The target is a bacterial hydrogenase formation chaperone of the HypC/HybG/HupF family: MCLGIPGRIVEILDEDSMLAKADVGGVRRNVNIGLVHHEDERVEVGDWILIHVGFAMSKIDEEEARNTLRFLEELGEAYEQELEELRESRIE

The starting design is an 87-residue minibinder: SKYMIRIIFKGFDRAKKEFAILLRLYEEKGKRDPKMRELIIQQLKLFLKIAQEALRRAKKYGVPEEDYQEMKAWINDAIRTYEEILQ

Predicted structure:
């Protein structure tokens, strides 16, 4: 089971390919922002996003990010084996 | 644009799948663990919001009427399910 992970936008890389670099737990990853970066609703450096398999699914606020991190932490405590498998995956 | 329509469907389909996974987790863990229940409810709310946003953009970008109505129907059912869990 793979749910979204909070990350913070640190750089908009390419408007044409809709790529941004996000900080996910201290690690920088490229993320497609095509779902959240529009003419009338744009993401900016410093914004929190919910990242799922290389895509920003939504712009989120601080509370949503905190709740998501808490959910992921609790899930990891209940599913130690599954957390180990998740630790071996990469967000590219 | 047609690119935007494809991206909208992608986002909607991902939100649908995550919502279904969370419902299963609710049945397996959330009913018996109040802390996990509350966290799952907050995640259900988040992905429902994402699906609703996809529907709003589908209207704006002119997604075919049949597809729009299918999205809307799913969202209406998802809202009902979410509200039943809150009770």
């Amino acid at each position: 089971m793979c749910l979204g992970i909070p990350g913070r936008i640190v750089e908009i890389l390419d408007e044409d390919s809709m790529l941004a670099k996000a900080d996910v737990g201290g690690v920088r990853r490229n993320v497609n922002i095509g779902l959240v970066h529009h003419e009338d609703e744009r993401v900016e450096v410093g914004d929190w996003i919910l990242i799922h398999v290389g895509f920003a699914m939504s712009k989120i606020d601080e509370e949503e990010a905190r709740n998501t991190l808490r959910f992921l932490e609790e899930l990891g405590e209940a599913y130690e084996q599954e957390l180990e498998e998740l630790r071996e995956s990469r967000i590219e | 644009s047609k690119y935007m329509i494809r991206i909208i469907f992608k986002g909607f389909d991902r939100a649908k799948k995550e919502f279904a996974i969370l419902l299963r987790l609710y049945e397996e863990k959330g009913k018996r663990d109040p802390k996990m229940r509350e966290l799952i409810i907050q995640q259900l709310k988040l992905f429902l919001k994402i699906a609703q946003e996809a529907l709003r953009r589908a209207k704006k970008y002119g997604v075919p009427e049949e597809d729009y109505q299918e999205m809307k129907a799913w969202i209406n059912d998802a809202i009902r399910t979410y509200e039943e869990i809150l009770q």

Two binder helices cover the site. The first runs past the target's Leu35, Phe55 and His52 to Phe71. The second lies against the target's helix from Glu64 to Glu74, crosses its strand residues Leu50 and Met57, and reaches its acidic loop at Asp40 and Glu41.

All structures and outcomes here are computed predictions, plausible but untested by experiment. Each candidate mutates the baseline, the best binder so far.

## Candidate 1

Q: Binder Leu22 rests against target Phe71. Does Leu22 to Met favour or disfavour binding?

A: It is predicted to do neither. Met keeps the Phe71 contact while others shift elsewhere, suggesting that a similar hydrophobic side chain can stand in.

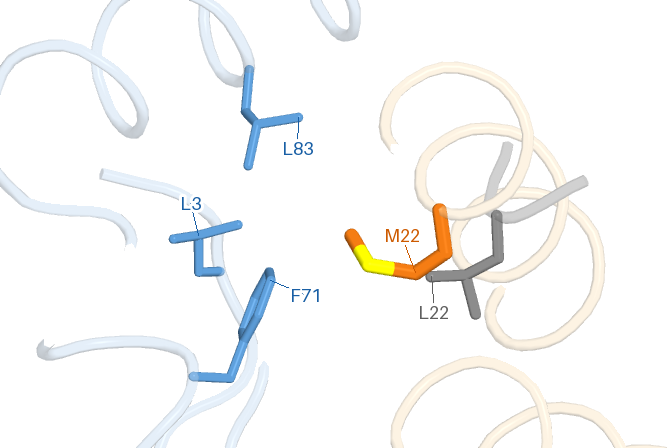
Leu22 to Met, with the old side chain gray, the new one orange, and target Leu3, Phe71 and Leu83 blue. These views use one predicted model apiece and draw its polar contacts as dashes; some don't hold up in repeat predictions, and the text doesn't count them.

## Candidate 2

Q: Binder Leu39 nestles against target Arg70, Phe71 and Glu74. Is binding up, down or flat after Leu39 to Tyr?

A: Far down, by prediction. No reliable binding arrangement emerges, perhaps because the ring is too bulky to lie against this helix.

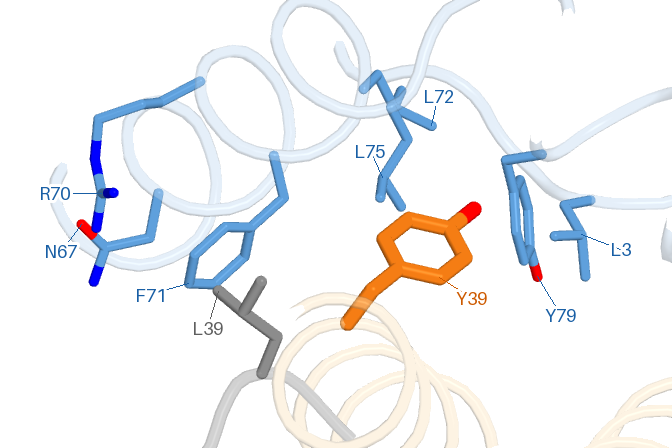
Leu39 to Tyr, with target residues including Arg70, Phe71 and Leu75.

## Candidate 3

Q: At that same contact with target Arg70, Phe71 and Glu74, would Leu39 to Val raise or lower binding?

A: Lower it sharply, the model predicts. The binder's placement becomes uncertain. Val is hydrophobic, but may be too short to fill the space.

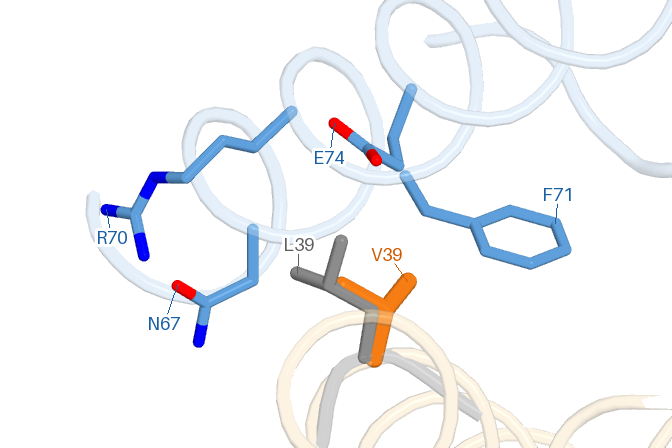
Leu39 to Val, overlaid on the baseline's pose, with target Asn67, Arg70, Phe71 and Glu74.

## Candidate 4

Q: Binder Gln42 touches and hydrogen-bonds to target Asn67. Does Gln42 to Glu favour or disfavour binding?

A: Neither, in the model. Glu stays against Asn67 without the hydrogen bond, so that bond probably contributes little.

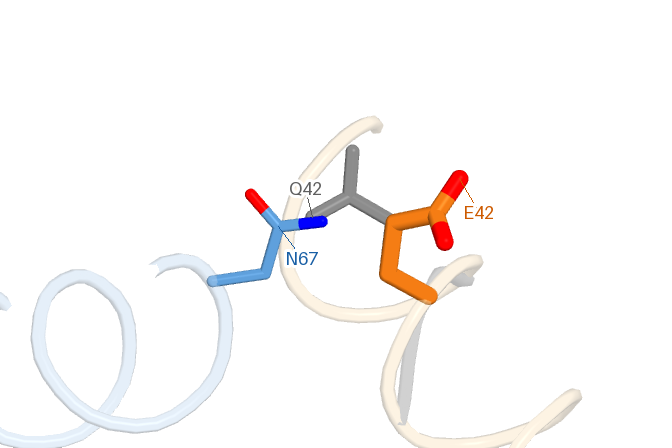
Gln42 to Glu beside target Asn67.

## Candidate 5

Q: Up, down or flat: how does Leu22 to Gln, at the contact with target Phe71, affect binding?

A: Predicted binding goes far down, with no dependable bound structure. Since the similarly sized Met is tolerated, the likely problem is a polar amide against a hydrophobic ring.

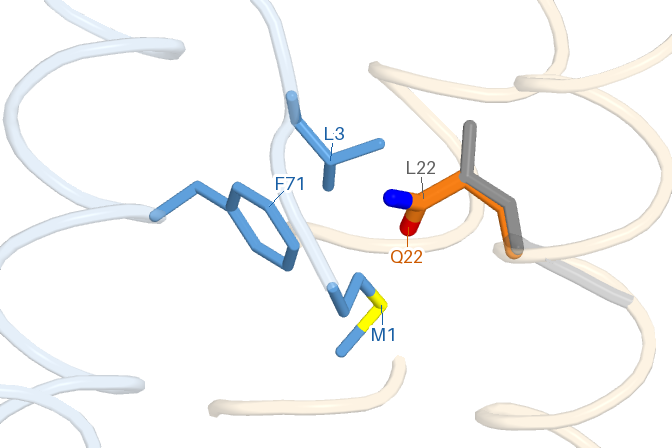
Leu22 to Gln, overlaid on the baseline's pose, with target Met1, Leu3 and Phe71.

## Candidate 6

Q: Binder Arg14 touches target His52, Phe55 and Met57, hydrogen-bonding to the histidine's backbone and side chain. Would Arg14 to Glu raise or lower binding?

A: Neither; binding is expected to stay about level. Glu still meets His52 and Met57, and binder Ile7 gains target Gly34. Arginine's charge and hydrogen bonds appear dispensable.

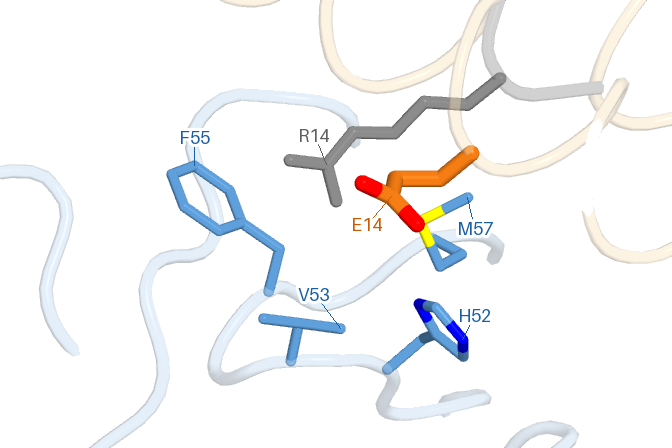
Arg14 to Glu, with target His52, Val53, Phe55 and Met57.

## Candidate 7

Q: Binder Ile50 lies on target Met57 and Ser58. Does Ile50 to Val favour or disfavour binding?

A: Neither, as computed. The shorter Val keeps only Met57, while binder Lys49 gains a hydrogen bond to the backbone of target Lys59, possibly compensating.

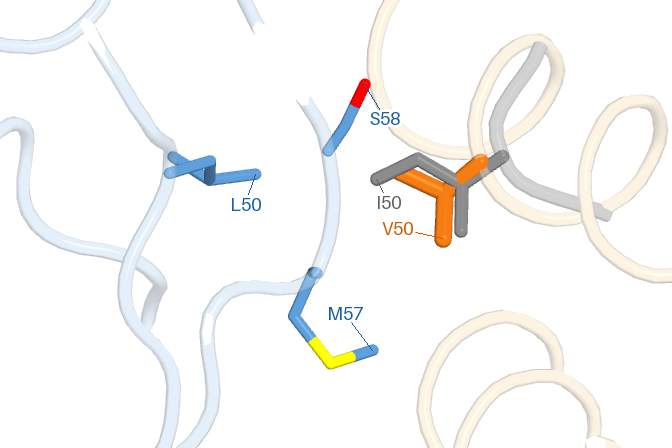
Ile50 to Val, with target Leu50, Met57 and Ser58.

## Candidate 8

Q: Binder Ile7 contacts target Leu35. Is binding up, down or flat after Ile7 to Glu?

A: Down, the model predicts. Glu only grazes target Leu35 and Phe55, and other losses include binder Lys10's contact with Phe55. A carboxylate probably suits this hydrophobic patch poorly.

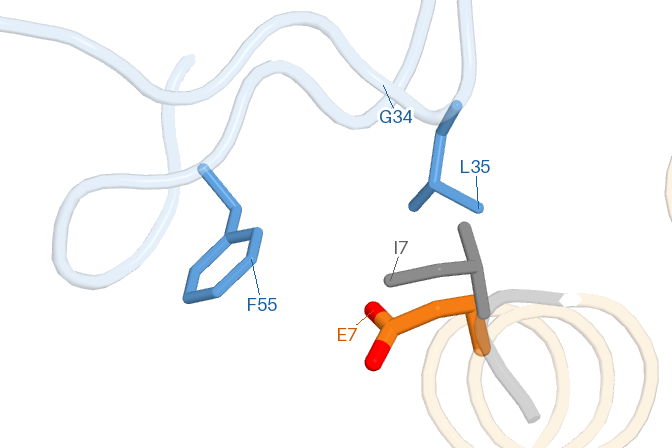
Ile7 to Glu, with target Gly34, Leu35 and Phe55.

## Candidate 9

Q: Binder Phe47 presses against target Leu50. Would Phe47 to Glu raise or lower binding?

A: It is expected to lower it greatly. The model cannot place the binder reliably, likely because a charge replaces a ring on a nonpolar surface.

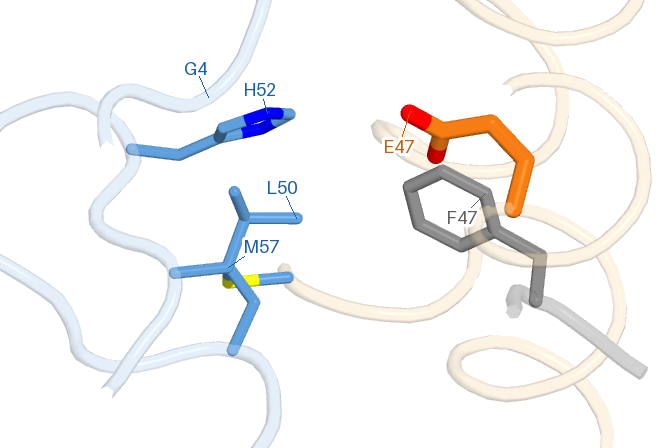
Phe47 to Glu, with target Gly4, Leu50, His52 and Met57.

## Candidate 10

Q: Does Leu39 to Ile, an isomer swap against target Arg70, Phe71 and Glu74, favour or disfavour binding?

A: It strongly disfavours predicted binding, leaving the complex poorly defined. Ile, like Val, branches next to the backbone. Together with the Tyr result, this suggests that leucine's shape matters beyond its hydrophobicity.

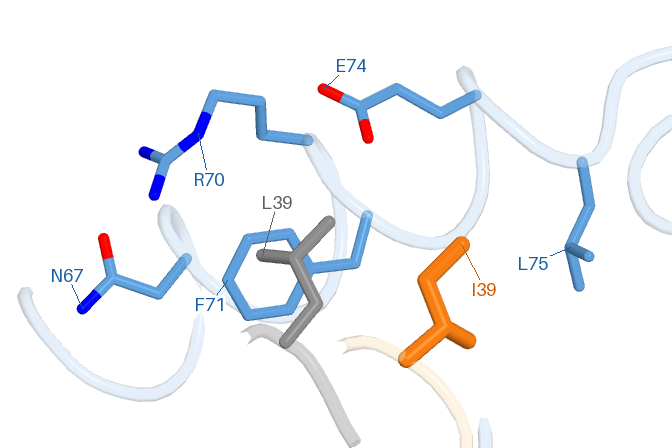
Leu39 to Ile, with target residues including Arg70, Phe71 and Glu74.

## Candidate 11

Q: Binder Lys49 forms a salt bridge with target Glu64. Is binding up, down or flat after Lys49 to Tyr?

A: Far down, as modelled, with no trustworthy contacts to inspect. Neutral Tyr cannot replace the charge pairing, which may explain the drop.

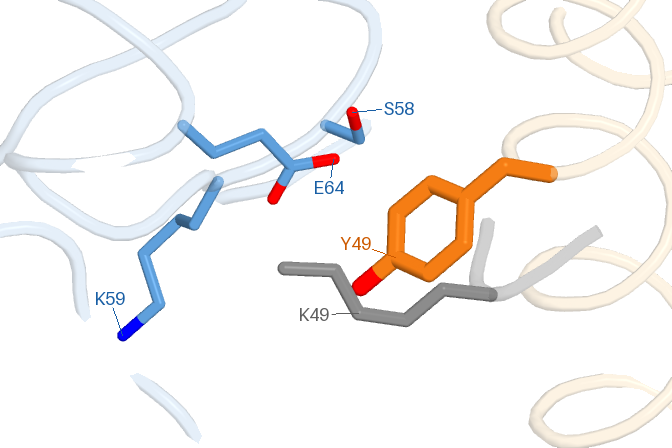
Lys49 to Tyr, with target Ser58, Lys59 and Glu64.

## Candidate 12

Q: Would Gln42 to Thr, replacing the amide that hydrogen-bonds to target Asn67, raise or lower binding?

A: Neither; predicted binding hardly moves. Thr, like Glu, touches Asn67 without the bond, again suggesting a tolerant position.

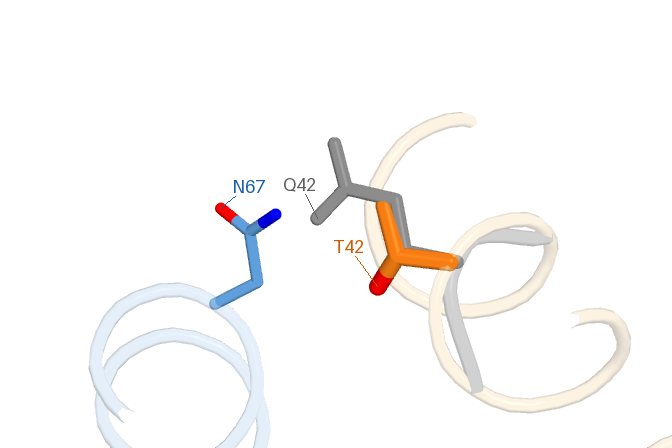
Gln42 to Thr beside target Asn67.

## Candidate 13

Q: Binder Arg14 hydrogen-bonds to target His52 and lies against it, Phe55 and Met57. Does Arg14 to Ala favour or disfavour binding?

A: It favours predicted binding, and this candidate replaces the starting design as the baseline. Ala still touches His52 and Met57. Binder Glu18 gains a hydrogen bond to the backbone of target Gly4, while binder Leu46 and Phe47 reach target Glu64 and Met57, respectively. Since Glu at position 14 brings no gain, alanine's small size may be what lets the helices settle better.

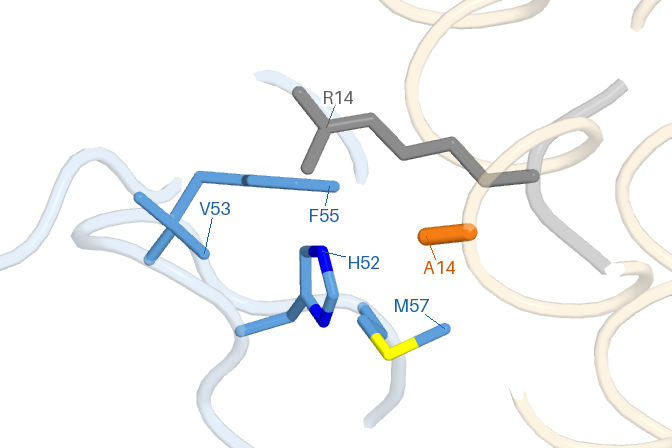
Arg14 to Ala, with target His52, Val53, Phe55 and Met57.

## Candidate 14

Q: Binder Ile7 now touches target Gly34 and Leu35. Is binding up, down or flat after Ile7 to Met?

A: Up, by prediction, so Met7 joins Ala14 in the baseline. Met keeps Leu35 and trades Gly34 for target Phe55. Its long, flexible, nonpolar side chain probably spans this patch better than branched Ile or charged Glu.

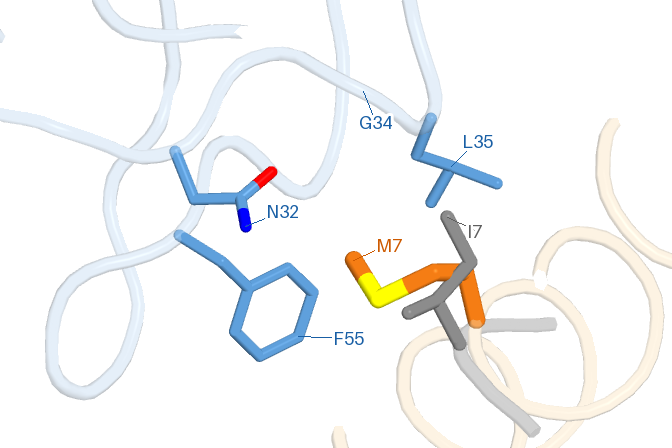
Ile7 to Met, with target Asn32, Gly34, Leu35 and Phe55.

## Candidate 15

Q: Binder Leu46 leans on target Glu64. Would Leu46 to Phe raise or lower binding?

A: Lower it steeply, the model predicts. Phe keeps Glu64 and adds target Ile60, but binder Tyr3, Glu53 and Tyr61 lose their respective hydrogen bonds to target Asn32, Ser58 and His38. The larger ring may nudge the binder out of alignment.

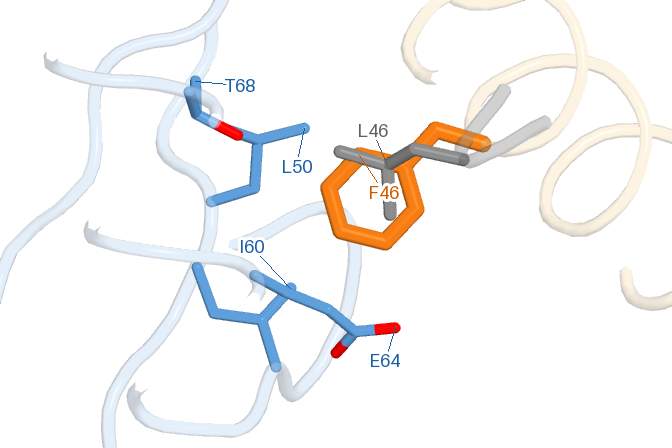
Leu46 to Phe, with target Leu50, Ile60, Glu64 and Thr68.

## Candidate 16

Q: Binder Met4 sits against target His38. Does Met4 to Glu favour or disfavour binding?

A: It is predicted to disfavour it. Glu hydrogen-bonds to His38, but among other shifts, binder Tyr3 and Glu18 lose their bonds to target Asn32 and Gly4. The new bond apparently cannot offset those losses and the missing methionine packing.

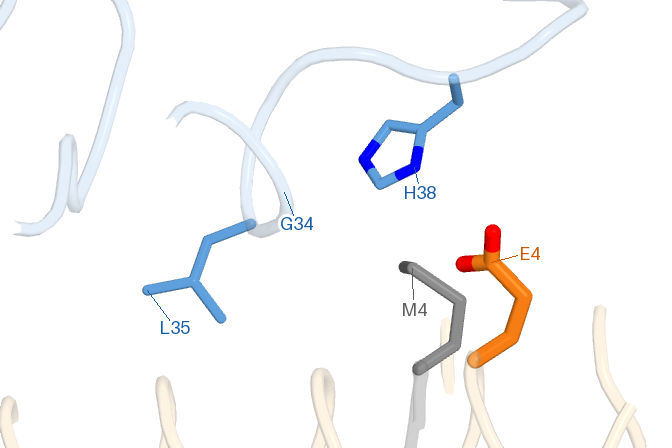
Met4 to Glu, with target Gly34, Leu35 and His38.

## What the target wants

The best design is candidate 14, which carries Arg14 to Ala and Ile7 to Met and is predicted to bind far better than the start: SKYMIRMIFKGFDAAKKEFAILLRLYEEKGKRDPKMRELIIQQLKLFLKIAQEALRRAKKYGVPEEDYQEMKAWINDAIRTYEEILQ

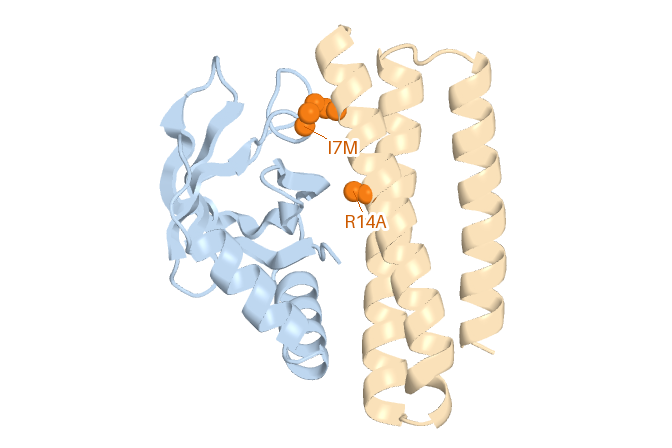
The final complex, with the target pale blue, the binder pale orange and the mutated side chains as orange spheres.

The predictions favour hydrophobic side chains on three target patches. Around Phe71, the binder needs Leu at position 39 and accepts Leu or Met at 22. Over target Leu50 and Met57, they favour keeping binder Phe47, with Ile or Val at 50. Across target Leu35 and Phe55, Met does best at binder position 7.

They also favour a small Ala at binder position 14, facing target His52, and binder Lys49 paired with target Glu64. Binder position 42 accepts Gln, Glu or Thr.

On the binder, the predictions argue against Glu at 4, 7 or 47, Gln at 22, Val or Ile at 39, and the aromatic replacements tried at 39, 46 and 49. Overall, well-fitted packing appears to matter more here than an extra hydrogen bond.